Substitutions in a minibinder against a phosphoesterase

The target is a phosphoesterase, or possibly one domain of it. Its sequence is: MVKTRTSRMKIGIISDTHDDILNTNKAIDIFSQNNVSIVIHVGDFVAPPVVTEFKRLSKDGVKIIGVLGNNDGEEQGLKEEFEGINGELFKEIGKIKIDNLKFGIYHGTDAKKRQKMIDSKKFDVCIFGHTHQKENYVDEKTVIVLNPGTAHYPVKMNYTHDRYFGESTIMIFDTNDKTCLIYDL

The starting binder has 71 residues: MERNFQIFAIYDEDGRLVDINELTGANDDYVDRVYRWLRRRYPGARIVYARFDDVDEFEEYAEELIRELNR

Co-folded model of the target and the binder:
């Protein structure tokens, strides 16, 4: 009988940075300190220059993956910055496999599309952003649903809901036990 | 260390507000990089930079920009 290797990857999850360099760099420090292997940015960067901040993680061998959000109007600029750090940018939905887990990554702009992704049962983990509201739950015991919240300093102009007012957060997901830790910025 | 509350407002050549870019928490170098990017994205536009030390003043200014943008 061949033993299978236990998964041990930590995935950093960040979203809705909105050009907040101070908090983005705090997040990168946390990801580095926790030996994250992959960072997933779930959209709303917004200006392409923010992607350069992730270069110091990519230089350390961390894979940087992103999807576009509803405020990301500079698709070509963002694509070029991701190429410059050897990252991967999906236009709308990212489908990736990490340690035999299927991840569906979508900013969440269209709530019906978000729900269809969850209901499809095609993914072990769905990761969303957009709402700036943290989520970590299991839908019908089959799909893990994550939203890291917003990474940027909370200003009222960027909130569409009253929940989680005043919080800036990121997440680290552990593939070994499928748990997710929340970090305040 | 105090956080910089900052925003760009982008006006077209007719003086109409066509976009805003909030960048609270950016340092001066990053603000300059975003400004250069905005110049490329909106050629011919008038780009107005505003900075506030007080969050309530910033929020009042930003709320007025949002109302103008949505008119």
């Amino acid at each position: 009988m061949v033993k299978t290797r236990t998964s041990r990857m930590k995935i950093g999850i960040i979203s809705d940075t909105h050009d907040d360099i101070l908090n983005t760099n705090k997040a990168i420090d946390i990801f580095s300190q926790n030996n994250v292997s992959i960072v997933i940015h779930v959209g709303d960067f917004v200006a392409p220059p923010v992607v350069t901040e992730f270069k110091r993680l990519s230089k350390d061998g961390v894979k940087i993956i992103g999807v576009l959000g509803n405020n990301d109007g500079e698709e070509q600029g963002l694509k070029e910055e991701f190429e410059g750090i050897n990252g991967e940018l999906f236009k709308e939905i990212g489908k990736i496999k990490i340690d035999n887990l299927k991840f569906g990554i979508y900013h969440g702009t269209d709530a019906k599309k978000r729900q269809k992704m969850i209901d499809s049962k095609k993914f072990d983990v769905c990761i969303f952003g957009h709402t700036h509201q943290k989520e970590n739950y299991v839908d019908e015991k089959t799909v893990i649903v994550l939203n890291p919240g917003t990474a940027h300093y909370p200003v009222k102009m960027n909130y569409t809901h009253d929940r989680y007012f005043g919080e800036s957060t990121i997440m680290i997901f552990d593939t070994n036990d499928k748990t997710c830790l929340i970090y305040d910025l | 260390m105090e956080r910089n509350f900052q925003i760009f407002a982008i006006y077209d050549e007719d003086g109409r507000l066509v976009d805003i870019n909030e960048l609270t928490g950016a340092n001066d170098d990053y603000v300059d990089r975003v400004y250069r990017w905005l110049r490329r994205r909106y050629p011919g536009a008038r780009i107005v930079y505003a900075r506030f030390d007080d969050v309530d003043e910033f929020e009042e200014y930003a709320e007025e920009l949002i109302r103008e943008l949505n008119r």

The site on the target includes an acidic loop at D19 and D20, a nonpolar patch of I21, A47, P48, P49 and V50 flanked by E53 and E74, and a loop running from Y153 to N158. All structures and binding effects here are computed, not measured. Each design is compared with the reference, the best binder so far.

The first design combines F5→Y in the binder's first strand with Y30→W in its first helix. F5 rests on target Y153, while Y30 lies against target D19, I21, P49 and V50 and hydrogen-bonds to D19 and the V50 backbone. Predicted binding is weaker, and no reliable pose emerges. Tryptophan may fit poorly in place of the tyrosine, but the two substitutions cannot be separated.

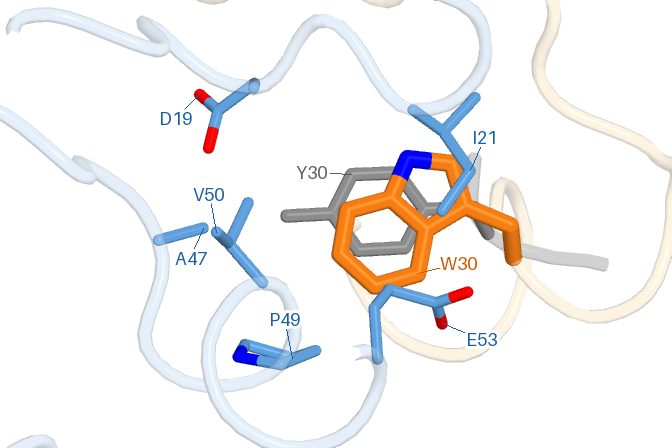
Y30→W near target D19, I21, P49 and V50, with the old side chain gray, the new one orange and target residues blue. Only one of the repeated predictions is pictured each time, with dashes for its possible hydrogen bonds; only those that persist from model to model count as bonds in the text.

Next is E22→Q in the binder's second strand, where the glutamate touches target M157 and hydrogen-bonds to N158. This design outperforms the start by a wide margin in silico and becomes the reference. Glutamine keeps the M157 contact. Binder A26 now reaches target I21 and binder Y30 reaches target E53, while binder N21 and Y30 lose their hydrogen bonds to target D19. Removing a negative charge near the target's acidic loop plausibly helps.

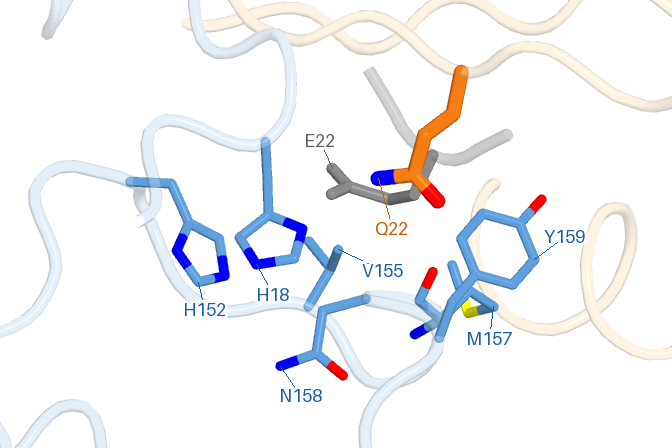
E22→Q with target V155, M157 and N158.

N21→D and F58→L are made together. Binder N21 only grazes target A47, and F58, in the second helix, lies against target V155 and M157. Predicted binding is much weaker. The aspartate sits near the like charge of target D19, and the leucine keeps only M157. Repulsion, lost nonpolar contact or both could be responsible.

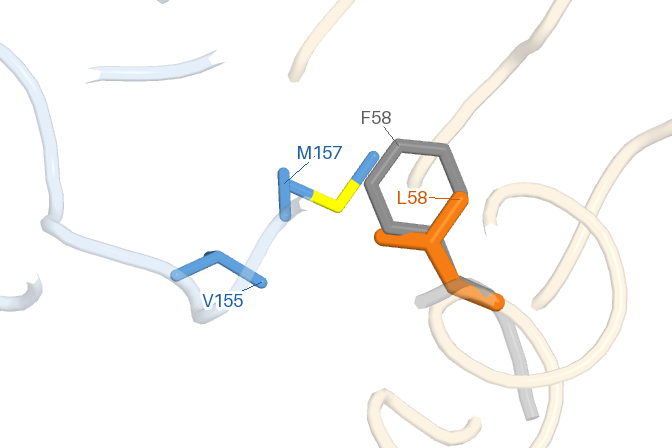
F58→L with target V155 and M157.

W37→F alters a first-helix residue that covers target A47, P48, P49 and E74. The design underperforms in silico. Phenylalanine retains the prolines and E74 but loses A47, suggesting that the larger indole ring spans this patch better.

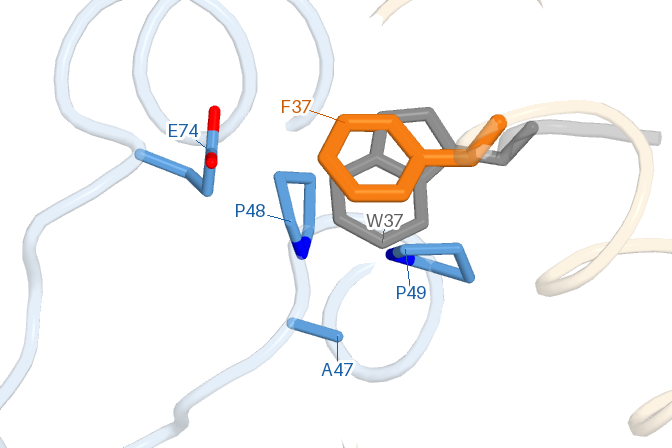
W37→F with target A47, P48, P49 and E74.

In the binder's second helix, I66→L replaces a side chain that just brushes target M157. Predicted binding is essentially unchanged, and the reference stays. Leucine sits more closely against M157, but this peripheral contact seems to add little.

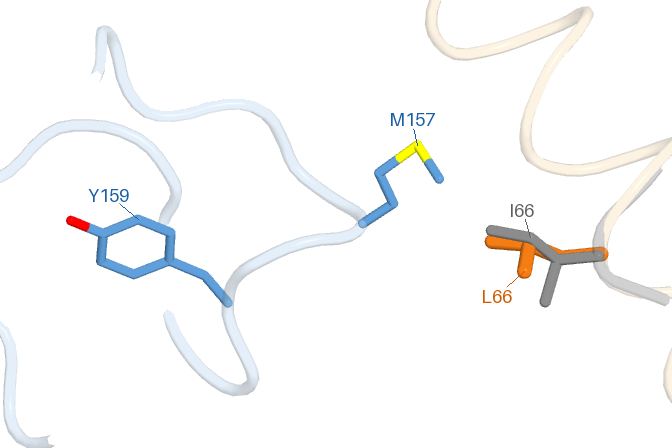
I66→L with target M157 and Y159.

E59→R, in the same helix, replaces a glutamate that leans on target K156 and hydrogen-bonds to its backbone. The result is far weaker predicted binding. Arginine makes only glancing contact with target V155, K156 and M157. The likely cause is that it cannot accept the backbone hydrogen bond and brings a positive charge toward a lysine.

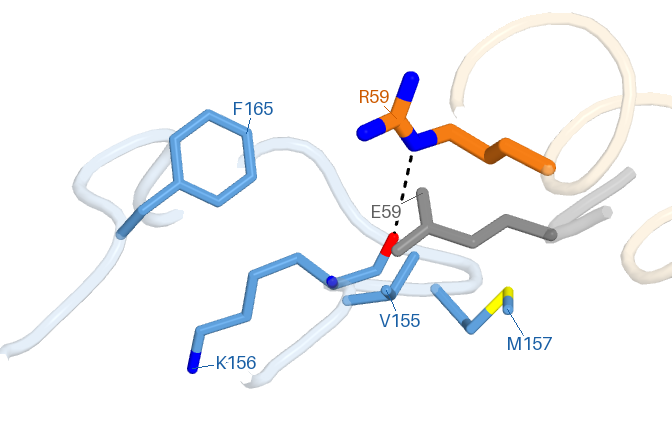
E59→R with target V155, K156 and M157.

Y30→S changes the binder tyrosine that now contacts target I21, P49, V50 and E53 and bonds to the V50 backbone. It underperforms badly in silico, with no dependable pose. Serine has a hydroxyl but probably lacks both the reach for that bond and the surface to cover the patch. Together with the tryptophan design, this hints that the position needs tyrosine's particular shape.

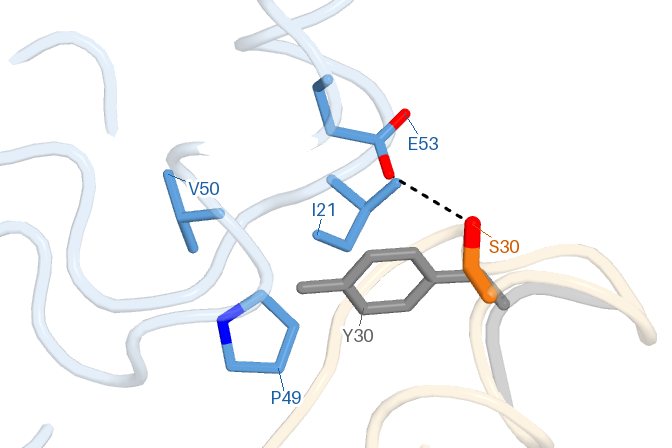
Y30→S with target I21, P49, V50 and E53.

Another design pairs Q22→E with T24→Y in the second strand. Binder Q22 touches target M157, while T24 rests on target D20 and makes backbone-to-backbone hydrogen bonds with target D19 and I21. Predicted binding is weaker. Tyrosine keeps those contacts and adds target H152, but the glutamate leaves M157 and brushes target D19, and binder F5 and F58 both lose target V155. The earlier result at position 22 makes the restored charge a likely culprit, leaving the tyrosine's own effect unknown.

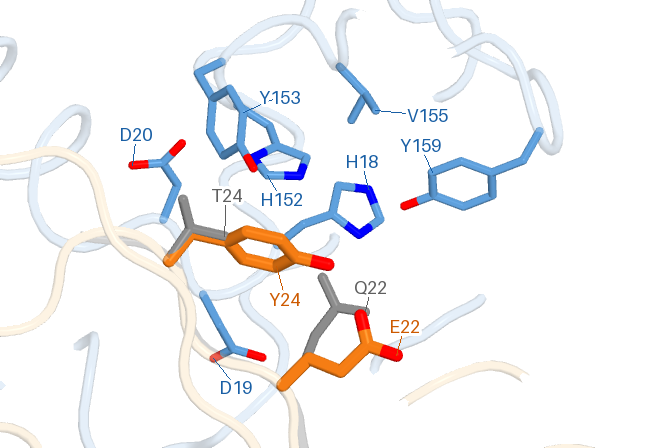
Q22→E and T24→Y with target D19, D20, H152 and V155.

R41→H replaces a first-helix arginine that lies against target E74 and forms a salt bridge with it. This underperforms the reference in silico. Histidine still touches E74 but offers a hydrogen bond in place of the ion pair. Binder W37 also loses target A47, while binder Q22 gains a hydrogen bond to target N158. A mostly neutral histidine is probably a poorer partner for the glutamate.

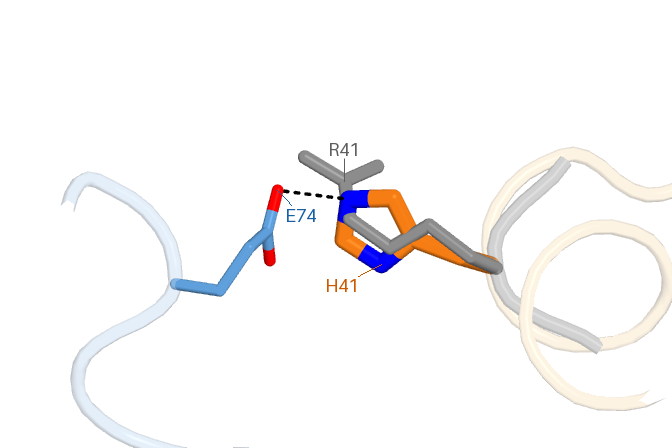
R41→H with target E74.

F5→V changes the binder ring that contacts target Y153 and V155. Predicted binding weakens. Valine reaches only V155, and binder E59 and E63 lose their backbone hydrogen bond and salt bridge, respectively, to target K156. The ring may help seat this whole target loop against the binder.

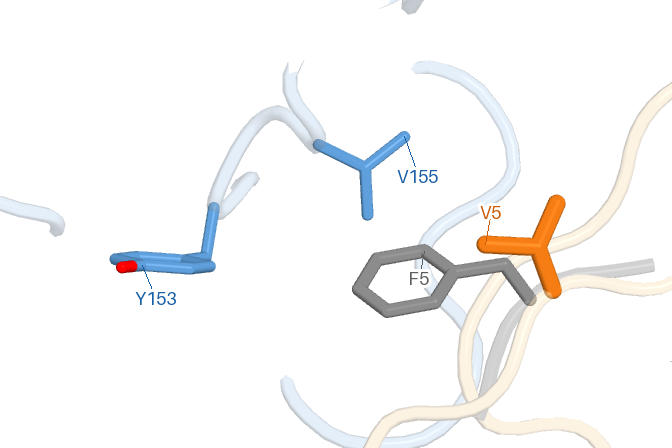
F5→V with target Y153 and V155.

R3→V and Y42→R both fall in binder loops. R3 forms a salt bridge with target D20, hydrogen-bonds to target N23 and touches target L22 and Y153, though it lies near the positive K26. Y42 hardly touches target E74. The pair strongly underperforms in silico. Valine keeps only a faint contact with L22, and the new arginine finds no steady partner. Losing the R3 network is the likelier explanation, although neither substitution is tested alone.

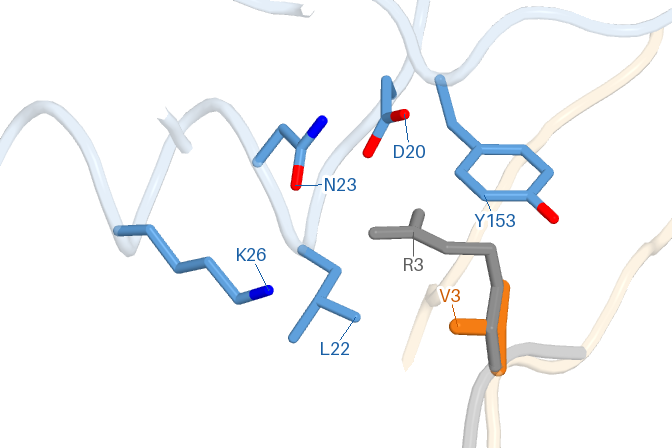
R3→V with target D20, L22, N23, K26 and Y153.

N21→Y and T24→I return to the second strand, where binder N21 skims target A47 and T24 touches target D20 and pairs with the target backbone. Predicted binding is stronger, and this design becomes the reference. Tyrosine settles against A47 and hydrogen-bonds to target E74. Isoleucine preserves the threonine's contacts and adds target Y153, V155 and M157. It is branched like threonine and suits a strand, while offering more nonpolar surface. Either substitution or both may supply the gain.

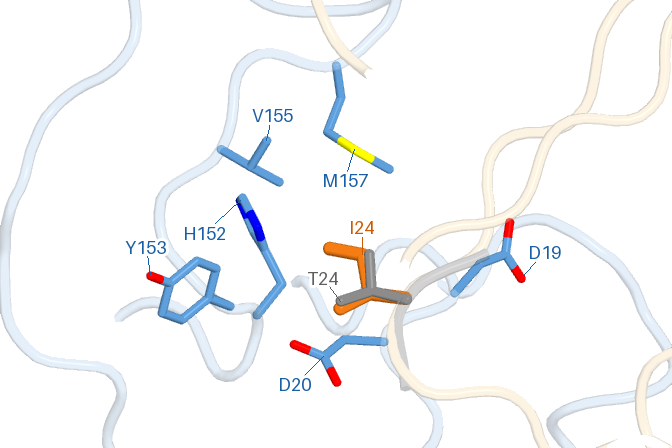
T24→I with target D19, D20, Y153, V155 and M157.

R41→K and E63→D alter two binder residues in salt bridges, R41 with target E74 and E63 with target K156. The design performs about level with the reference in silico and is not adopted. Both bridges survive, suggesting that charge matters more here than exact side-chain length.

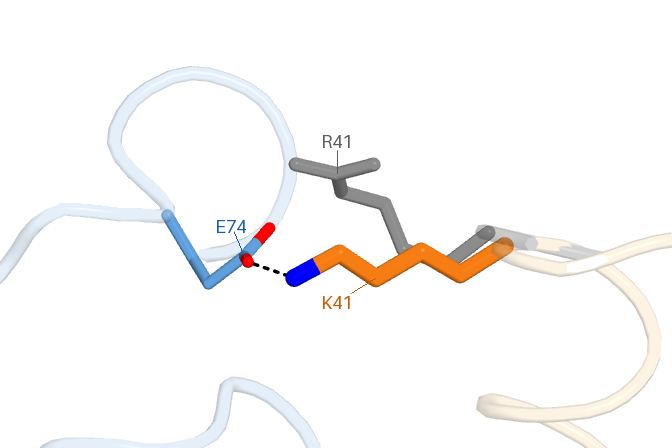
R41→K with target E74.

R41→K is also combined with V31→L in the first helix. Binder R41 pairs with target E74, whereas V31 has no consistent target contact. Again predicted binding barely moves, and the reference stays. Lysine holds the bridge, and leucine remains out of contact. Binder Y21 switches its hydrogen bond from target E74 to target D19, and binder I24 loses target Y153 but gains a backbone bond to target L22. These shifts may offset each other.

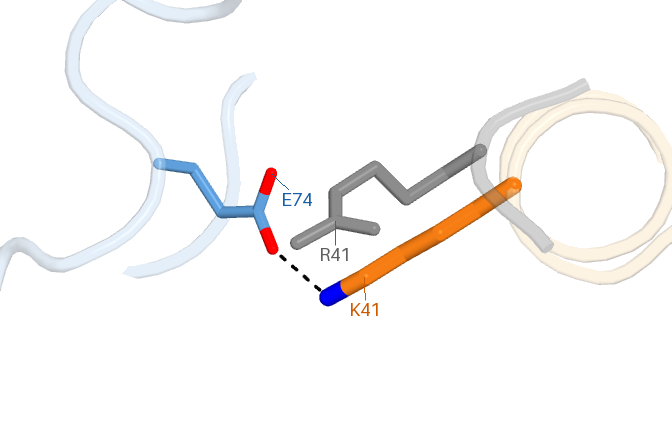
R41→K with target E74.

W37→I replaces the binder tryptophan, which in this reference lies over target P48, P49 and E74. Predicted binding is weaker. Isoleucine touches only E74, and binder Y21 shifts from its earlier contacts to hydrogen bonds with target D19 and the A47 backbone. As with phenylalanine, a smaller side chain appears to cover too little of the patch.

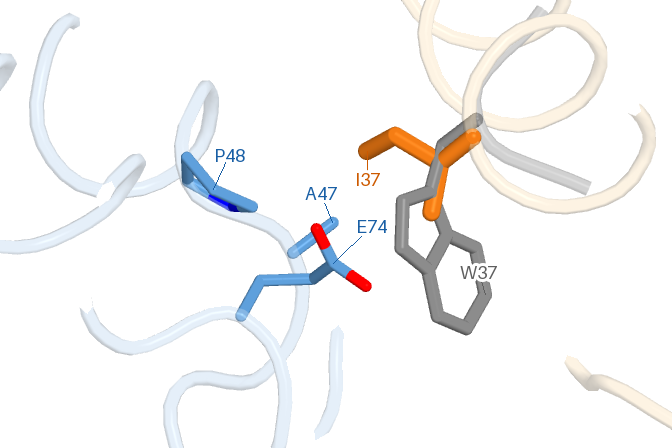
W37→I with target A47, P48 and E74, the old binder overlaid on the new pose.

The best design overall carries N21→Y, E22→Q and T24→I. It has a confidently modelled interface and far stronger predicted binding than the start. Its sequence is: MERNFQIFAIYDEDGRLVDIYQLIGANDDYVDRVYRWLRRRYPGARIVYARFDDVDEFEEYAEELIRELNR

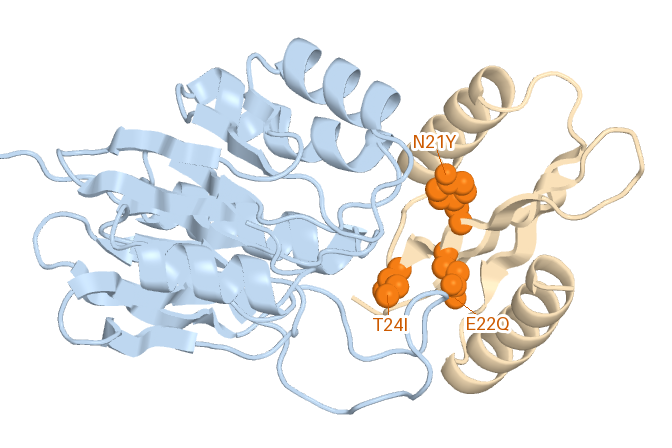
The final complex, with the target pale blue, the binder pale orange and the side chains that differ from the start as orange spheres.

Against this target, the predictions favor a binder strand that pairs with the target backbone at D19 and I21. On that strand they favor neutral glutamine at 22, along with the combination of tyrosine at 21 and a branched nonpolar residue at 24. Large aromatics carry much of the remaining interface: binder Y30 and W37 over the target's proline patch, and binder F5 against target Y153 and V155. Binder F58 and R3 also look worth keeping, although each is changed only as part of a pair.

The favored charges complement the target: arginine or lysine at binder 41 for target E74, glutamate at binder 59 for the target K156 backbone and R163, and either acid at binder 63 for the K156 side chain. Binder positions 31 and 66 appear to tolerate leucine. The predictions argue against shrinking the aromatics, reversing the charge at 59, or placing acidic side chains at 21 or 22 near the target's acidic loop.